# Antibody recognition of a DUF1918 domain

A leucine on a β-strand, flanked by small hydrophobic residues and a nearby arginine, marks this site on a DUF1918 domain-containing protein from Actinomycetes. The binder is an antibody Fv. All structures and outcomes here are computed, and none has been tested by experiment.

Target sequence: MKAQPGDWLIVERGDVDHHARRGRIEEVRGPDGTPPFVVQWSDSDHTVLVAPGPDAHVLTEAEATKSR

Starting Fv: VH: EVQLVESGPALVKPTQTLTLTCSFSGFSLSDTNVFISWIRQPPGKALEWLALINAYPANDYITYSSSLKTRLTISKDTSKSQVVLTMTNMDPVDTATYYCARFRMESDGGGNYVDLWGRGTLVTVSS VL: QPVLTQPPSASGTPGQRVTISCSGSSSNIGRDSASWYQQVPGTAPKLLIYGNSNRASGVPDRFSGSKSATSASLAISGLQSEDEADYYCAALDLDDGGEFVFGGGTKLTVL

Co-folded model of the target and the binder:
């Protein structure tokens, strides 16, 4: 998994309604674009350092606006 | 059973280099949110975080305490499930219990925290 | 001084509710979540609370955590004699390279 600042992290297990959790990747702290990422979640006013698991994937800003 | 076991010398002379080994078992190295951290506690004093490294088999992600970073080196050997910390130029003020700990960076609301502590190993720095 | 500020001591009587505060800043508790650790004298710490308010496995529901702005709070209701311990808050500080930071600890006495 690789990302750059401005990409989106999508986590498939947001709550009991199976909402995907969406967060903007503000920083990449791992080597060569790899995790961990500093993420600003859309459902929170907090950022967090995240090492995503297999239930997560990265979208570019363009992909996130077209994503279904 | 998940275990973290610290090993290293109980006594170090001033100016010497301390080497500590954390041997861990009972959890998958494929878990990408699993890290090993070192934390110390001088007798009767507060906890102090030292360093962190990713436990999973990938390129190293490493962070150090900014006040101690010039004295610290952390590395891993994933084939042995071990993490090694070295701390140079030991001084009597570095006398402490040194803990190996499992650190989590969760994406589902858990945040960043230590979920498991080793028993700790006392290191005394004395001439 | 510790990056996170806790009162050095707290006390209560059995059955009462006690709270322990943890004051941080915009770079740590304000941006990340808080966690809380219990340390019985002579033992290693153990996790009580993570993600501001989630109880670790096996922790009784009389322990609770909360966060407001740049501060966190641990509450212990129905205080029991075995709750006598040192309590530490912690958070990741996201400035620069990122450091995990602890509070100075609070010695809780059950009277």
């Amino acid at each position: 998994m690789k990302a750059q600042p401005g990409d989106w992290l999508i986590v498939e297990r947001g709550d009991v309604d199976h909402h995907a959790r969406r967060g903007r990747i503000e920083e990449v702290r791992g080597p060569d674009g790899t995790p961990p990422f500093v993420v600003q979640w859309s459902d929170s006013d907090h950022t967090v350092l995240v090492a995503p698991g297999p239930d997560a994937h990265v979208l570019t800003e363009a992909e996130a606006t077209k994503s279904r | 059973e998940v275990q973290l076991v610290e090993s290293g010398p109980a006594l170090v002379k001033p100016t010497q280099t301390l080497t500590l080994t954390c041997s861990f078992s009972g959890f998958s190295l494929s878990d990408t949110n699993v890290f090993i951290s070192w934390i110390r506690q001088p007798p009767g004093k507060a906890l102090e975080w030292l360093a962190l490294i990713n436990a999973y088999p990938a390129n190293d992600y490493i962070t150090y305490s900014s006040s101690l970073k010039t004295r610290l080196t952390i590395s891993k050997d994933t084939s042995k499930s071990q993490v090694v910390l070295t701390m140079t130029n030991m001084d009597p003020v570095d006398t402490a219990t040194y803990y190996c700990a499992r650190f989590r960076m969760e994406s589902d609301g858990g945040g960043n925290y230590v979920d498991l502590w080793g028993r700790g190993t006392l290191v005394t720095v004395s001439s | 001084q510790p990056v996170l500020t806790q009162p050095p001591s707290a006390s209560g009587t059995p059955g009462q509710r006690v709270t322990i505060s943890c004051s941080g800043s915009s770079s740590n508790i304000g941006r990340d979540s808080a966690s809380w650790y219990q340390q019985v004298p002579g033992t290693a710490p153990k996790l009580l609370i993570y993600g501001n308010s989630n109880r670790a496995s096996g922790v009784p529901d009389r322990f609770s955590g909360s966060k407001s702005a740049t501060s966190a709070s641990l509450a212990i209701s129905g205080l029991q004699s075995e709750d006598e311990a040192d309590y530490y808050c912690a958070a990741l500080d996201l400035d620069d390279g990122g450091e995990f930071v602890f509070g100075g600890g609070t010695k809780l006495t059950v009277l």

Numbering runs sequentially along each chain, and binder residues are marked VH or VL. Initially, VH M105 and VL L92 both rest against that leucine, target L49. Each step is compared with the parent sequence, the best design so far.

## Step 1: VH T32E and M105F

VH T32E with M105F is predicted to impair binding. In the parent sequence, VH T32 in CDR-H1 hydrogen-bonds to the target P52 backbone, while VH M105 in CDR-H3 lies against target P36, L49 and A51. The variant cannot be placed reliably. A rigid ring may fit worse than flexible methionine, but the glutamate could equally be responsible.

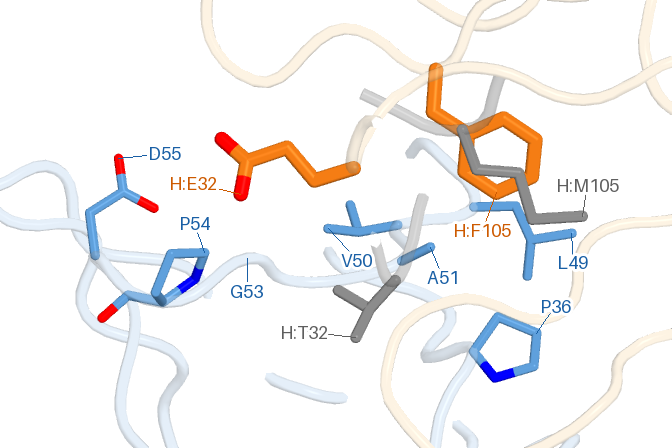
VH M105F and T32E near target P36, L49 and A51, with old side chains gray, new ones orange and target residues blue. Only one of the repeated predictions is pictured each time, with dashes for its possible hydrogen bonds; the discussion ignores those that don't recur across predictions.

## Step 2: VH Y61W

VH Y61W is computed to be unfavorable. The CDR-H2 tyrosine packs against target R29 and P36, and tryptophan leaves the binding geometry uncertain. Aromatic character alone is apparently insufficient, perhaps because the larger ring fits these loops poorly.

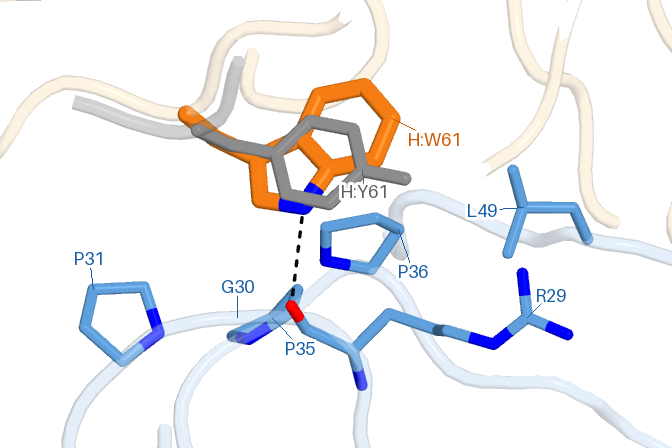
VH Y61W beside target R29, P31 and P36.

## Step 3: VL L92R and D96Y

Together, VL L92R and D96Y are predicted to be very harmful. Both lie in CDR-L3, where VL L92 touches target L49 and the VL D96 backbone hydrogen-bonds to target R29. No dependable complex emerges. Charge against a leucine and the loss of an acid near an arginine are both plausible costs.

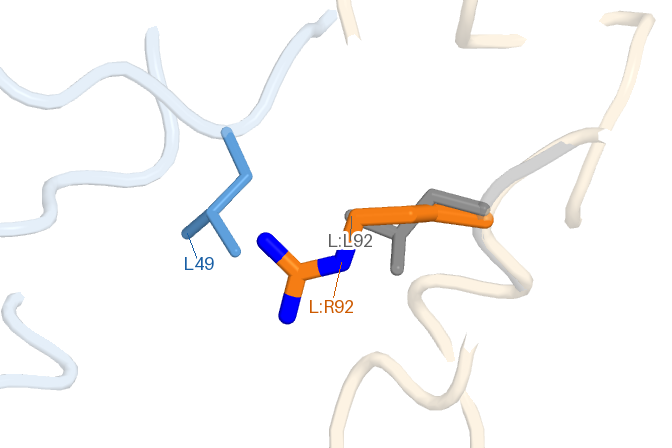
VL L92R beside target L49, with the variant laid onto the earlier design's pose.

## Step 4: VH Y56R and Y61L

The CDR-H2 pair VH Y56R and Y61L is predicted to impair binding severely. VH Y56 only grazes target P35, whereas VH Y61 covers target R29 and P36. The variant has no trustworthy pose. Leucine may miss the tyrosine's flat packing surface, though the arginine's share is unknown.

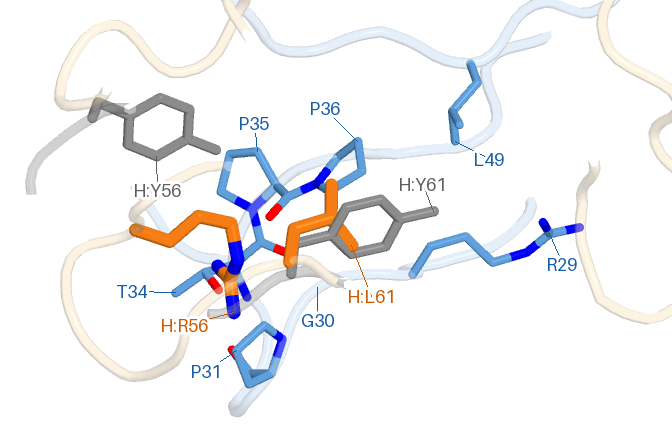
VH Y61L and Y56R near target R29, P35 and P36, with the variant laid onto the earlier design's pose.

## Step 5: VH D108G and VL D95G

VH D108G with VL D95G is computed to be highly favorable. In CDR-H3, the aspartate scarcely reaches target R21, but the glycine hydrogen-bonds to it through the backbone. VL 95 in CDR-L3 has no steady contact in either form.

VH E106 now hydrogen-bonds to target W41, packs against target V48 and takes over from VH M105 a backbone pairing with target A51. Backbone bonds from VH S107 to target R21 and from VL L94 to target R29 disappear. Glycine's flexibility may let the loops settle differently. Both substitutions enter the parent sequence.

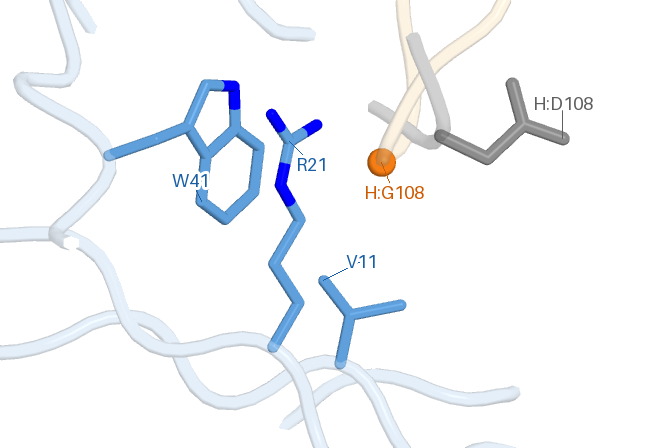
VH D108G near target V11, R21 and W41.

## Step 6: VL R31H and L94M

VL R31H plus L94M is predicted to be harmful. In CDR-L1, histidine extends the arginine's hydrogen bonding with target T47 and adds a bond to target H46. Methionine keeps the leucine's contact with target L49 but loses target V48. VH E106 also gives up its new contacts as CDR-H3 returns to its earlier bonds, which may outweigh the local gains.

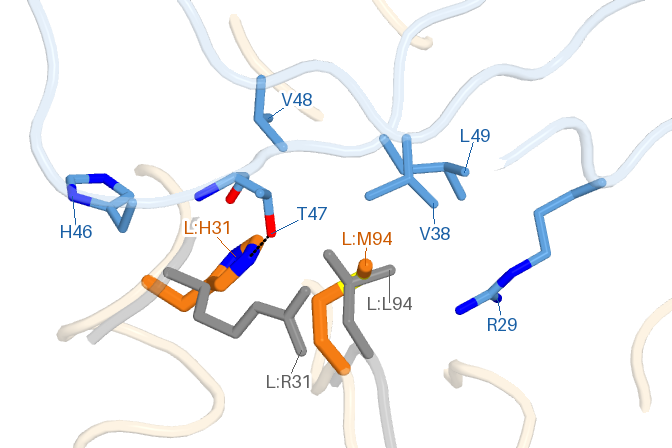
VL R31H and L94M along target H46, T47, V48 and L49.

## Step 7: VH S107E and VL L94D

The combination of VH S107E and VL L94D is computed to be unfavorable. Where serine only brushes the target, glutamate packs against target V11, W41 and P52 and hydrogen-bonds to target R21 and G53. The aspartate trades packing on target V48 and L49 for a salt bridge to target R29. VH E106 again loses its hold, so the new contacts seem to displace more useful ones.

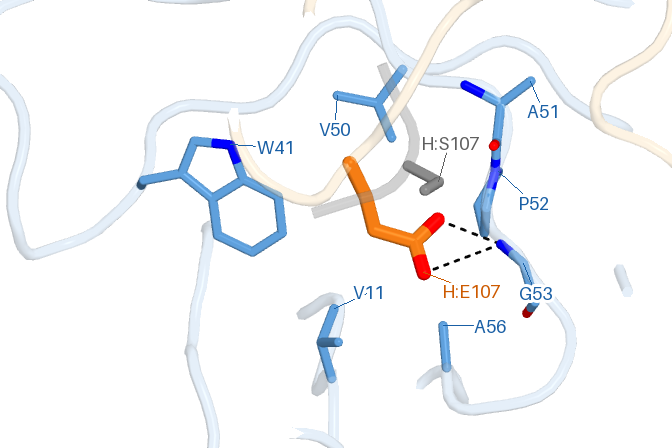
VH S107E among target V11, W41, P52 and G53.

## Step 8: VH P57Q

VH P57Q is predicted to impair binding. Neither residue at this CDR-H2 position touches the target steadily, yet VL L94 loses contact with target L49. Proline may help shape the loop, but the contacts offer no direct explanation.

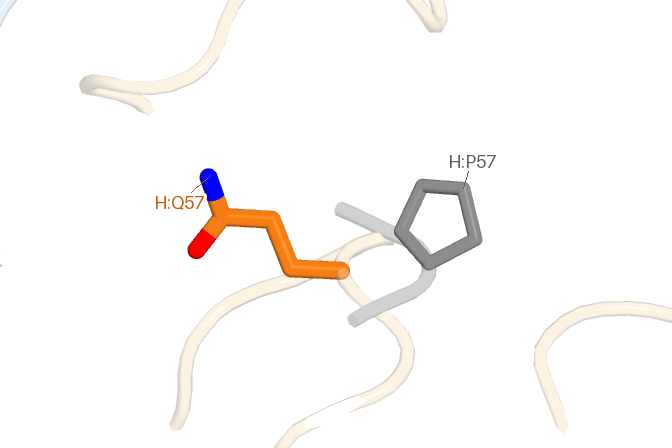
VH P57Q, with no target residue close enough to draw.

## Step 9: VH T32G and VL G30N

Pairing VH T32G with VL G30N is predicted to be harmful. Glycine removes the hydroxyl that bonds to the target P52 backbone, while asparagine in CDR-L1 turns a glancing contact with target H46 into hydrogen bonds. VH M105 loses target V50, and VH E106 loses target W41 and V48. The peripheral gain apparently fails to cover these losses.

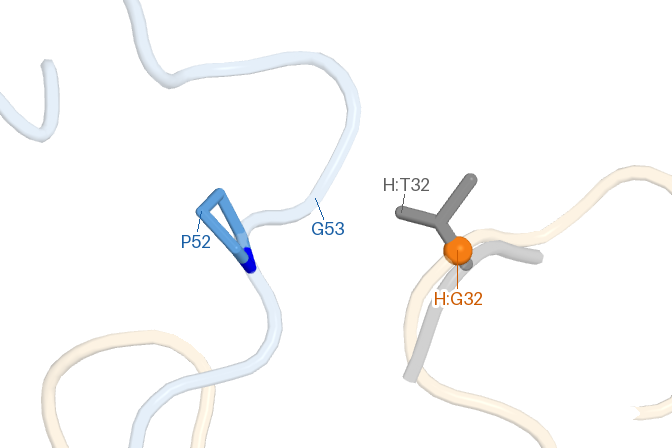
VH T32G beside target P52 and G53.

## Step 10: VH G109L and VL L94D

VH G109L with VL L94D is computed to be unfavorable. The CDR-H3 leucine reaches target V16, whereas glycine only skims target R21. The aspartate again swaps hydrophobic packing for a salt bridge to target R29, and VH E106 loses target W41, V48 and A51. The repetition casts suspicion on VL L94D without isolating it.

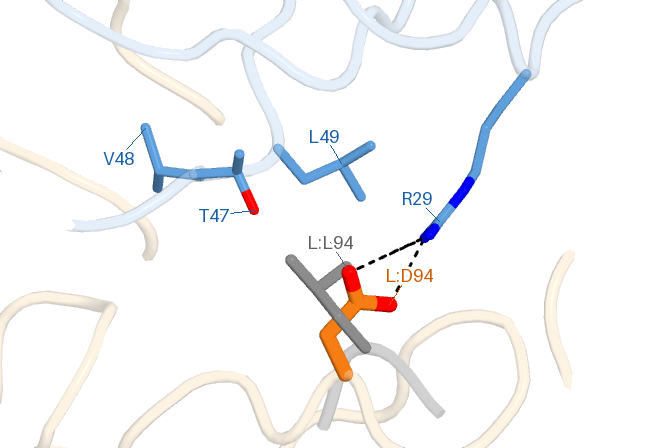
VL L94D near target R29, V48 and L49.

## Step 11: VL L94A

On its own, VL L94A is predicted to be very harmful. Leucine packs against target V48 and L49, and shortening it to a methyl group leaves no reliable pose. Together with the methionine and aspartate variants, this suggests a need for a sizeable, branched hydrophobic side chain.

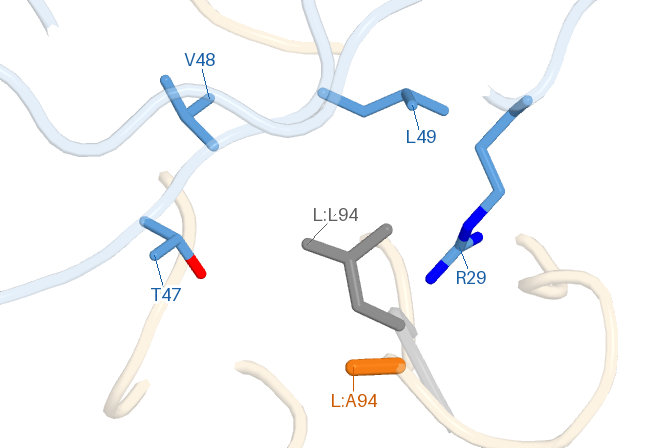
VL L94A facing target V48 and L49.

## Step 12: VH A55L and VL G97T

VH A55L with VL G97T is predicted to improve binding. VH 55 in CDR-H2 makes no steady contact before or after, and VL 97 in CDR-L3 stays at the fringe of target R29. The effect appears indirect: VL R31 gains a salt bridge to target E27 and a backbone pairing with target T47, despite approaching the like-charged target R29. Both substitutions are carried forward.

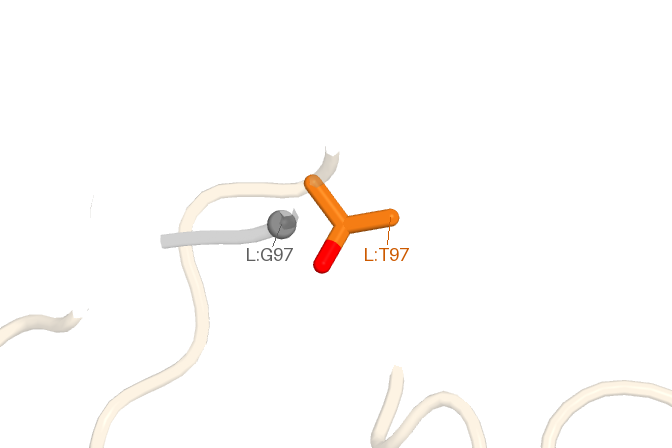
VL G97T, with no target residue close enough to draw.

## Step 13: VH S107T and VL G98L

Combining VH S107T and VL G98L is computed to be strongly unfavorable. Threonine, like serine, makes only faint contacts, while the CDR-L3 leucine packs against target L49, which glycine does not. VH T32 gains contacts, but VH E106 loses its bonds to target W41 and A51, and VH G108 its bond to target R21. Added bulk at either position may displace CDR-H3.

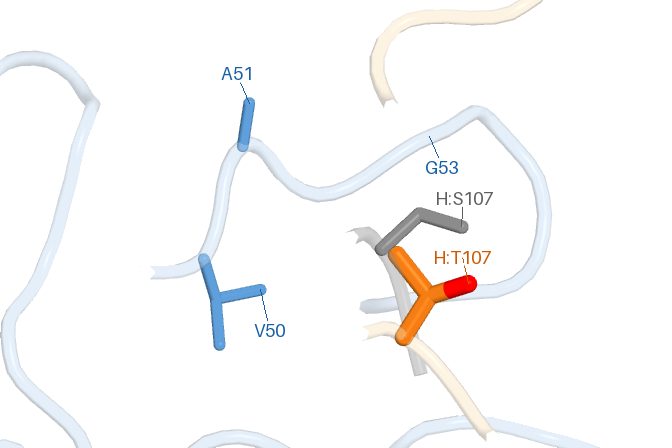
VH S107T near target V50, A51 and G53.

## Step 14: VL S33T

VL S33T is predicted to be harmless, with no clear benefit. Unlike serine, the CDR-L1 threonine packs against target H46. VL R31 gains a salt bridge to target E26 but loses a hydrogen bond to target T47, and these changes may cancel. The parent sequence keeps serine.

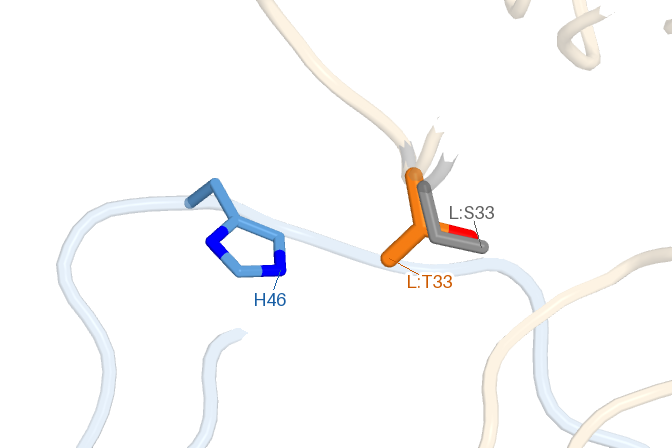
VL S33T beside target H46.

## Step 15: VL G98V

VL G98V is predicted to be helpful. Glycine hardly meets target R29, whereas valine packs against both it and target L49. VH Y61 shifts from target R29 to G30, while VH F35 and N59 lose contact with target A51 and P31, respectively. Compact valine probably fills a gap; the leucine of step 13 may be too long, although it was not tried alone. Valine joins the parent sequence.

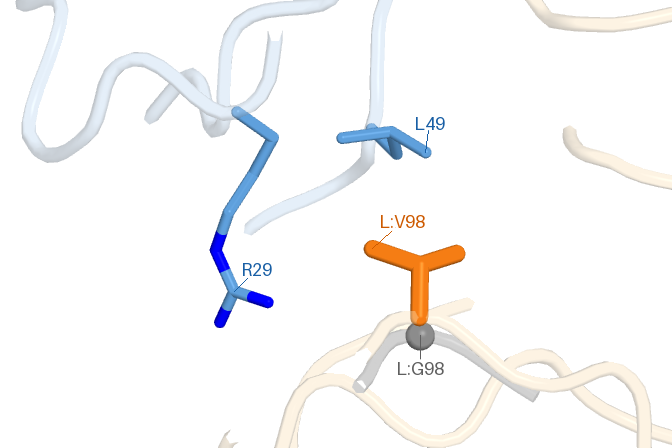
VL G98V beside target R29 and L49.

## Step 16: VH G108N and VL G95P

VH G108N with VL G95P is predicted to impair binding greatly. In the parent sequence, these glycines make backbone hydrogen bonds to target R21 and R29, respectively. Both bonds vanish, as do the VH E106 salt bridge to target R21 and its hydrogen bond to target W41, despite new CDR-H1 and CDR-H2 contacts. Both substitutions restrict the backbone, which may exclude the shapes glycine permits.

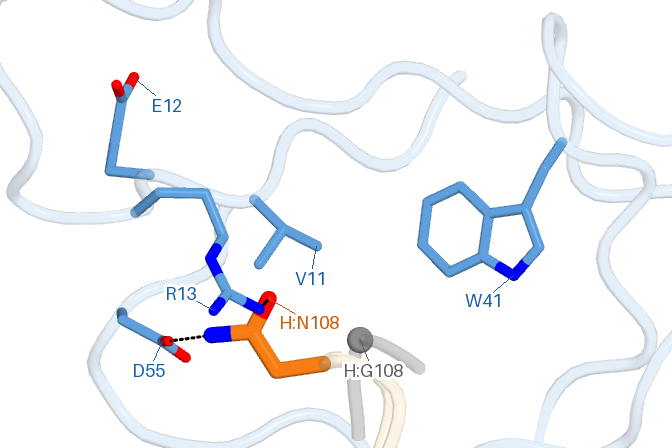
VH G108N near target V11, W41 and D55.

## The resulting design

The best design carries VH A55L and D108G with VL D95G, G97T and G98V. It has a confidently modelled interface and is predicted to bind far better than the starting Fv.

Final Fv: VH: EVQLVESGPALVKPTQTLTLTCSFSGFSLSDTNVFISWIRQPPGKALEWLALINLYPANDYITYSSSLKTRLTISKDTSKSQVVLTMTNMDPVDTATYYCARFRMESGGGGNYVDLWGRGTLVTVSS VL: QPVLTQPPSASGTPGQRVTISCSGSSSNIGRDSASWYQQVPGTAPKLLIYGNSNRASGVPDRFSGSKSATSASLAISGLQSEDEADYYCAALDLGDTVEFVFGGGTKLTVL

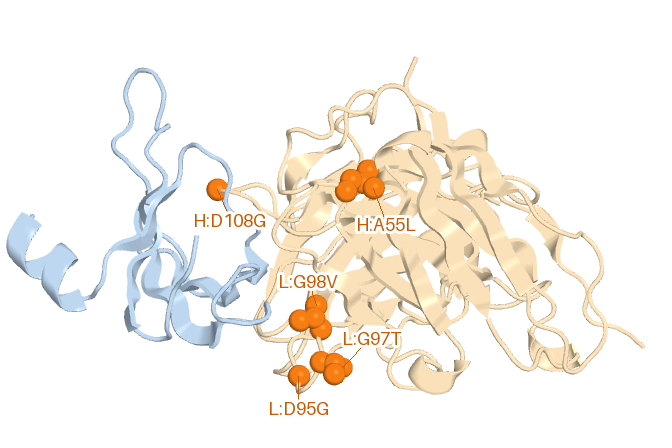
The final complex, with the target pale blue, the binder pale orange and side chains that differ from the start as orange spheres.

## What this target asks of a binder

The predictions favor hydrophobic cover for target L49, supplied by methionine at VH 105, leucines at VL 92 and 94, and valine at VL 98. Around it, they favor tyrosine at VH 61 against target P36, threonine at VH 32 for the target P52 backbone, and arginine at VL 31 near target E27 and T47.

Glutamate at VH 106 links target R21, W41 and A51. Glycines at VH 108 and VL 95, only ever changed as a pair, offer backbone bonds to target R21 and R29.

The predictions disfavor shrinking or charging the leucines around target L49, enlarging VH Y61 and replacing VH P57. Extra contacts are also a poor trade when they come with the loss of the VH E106 network.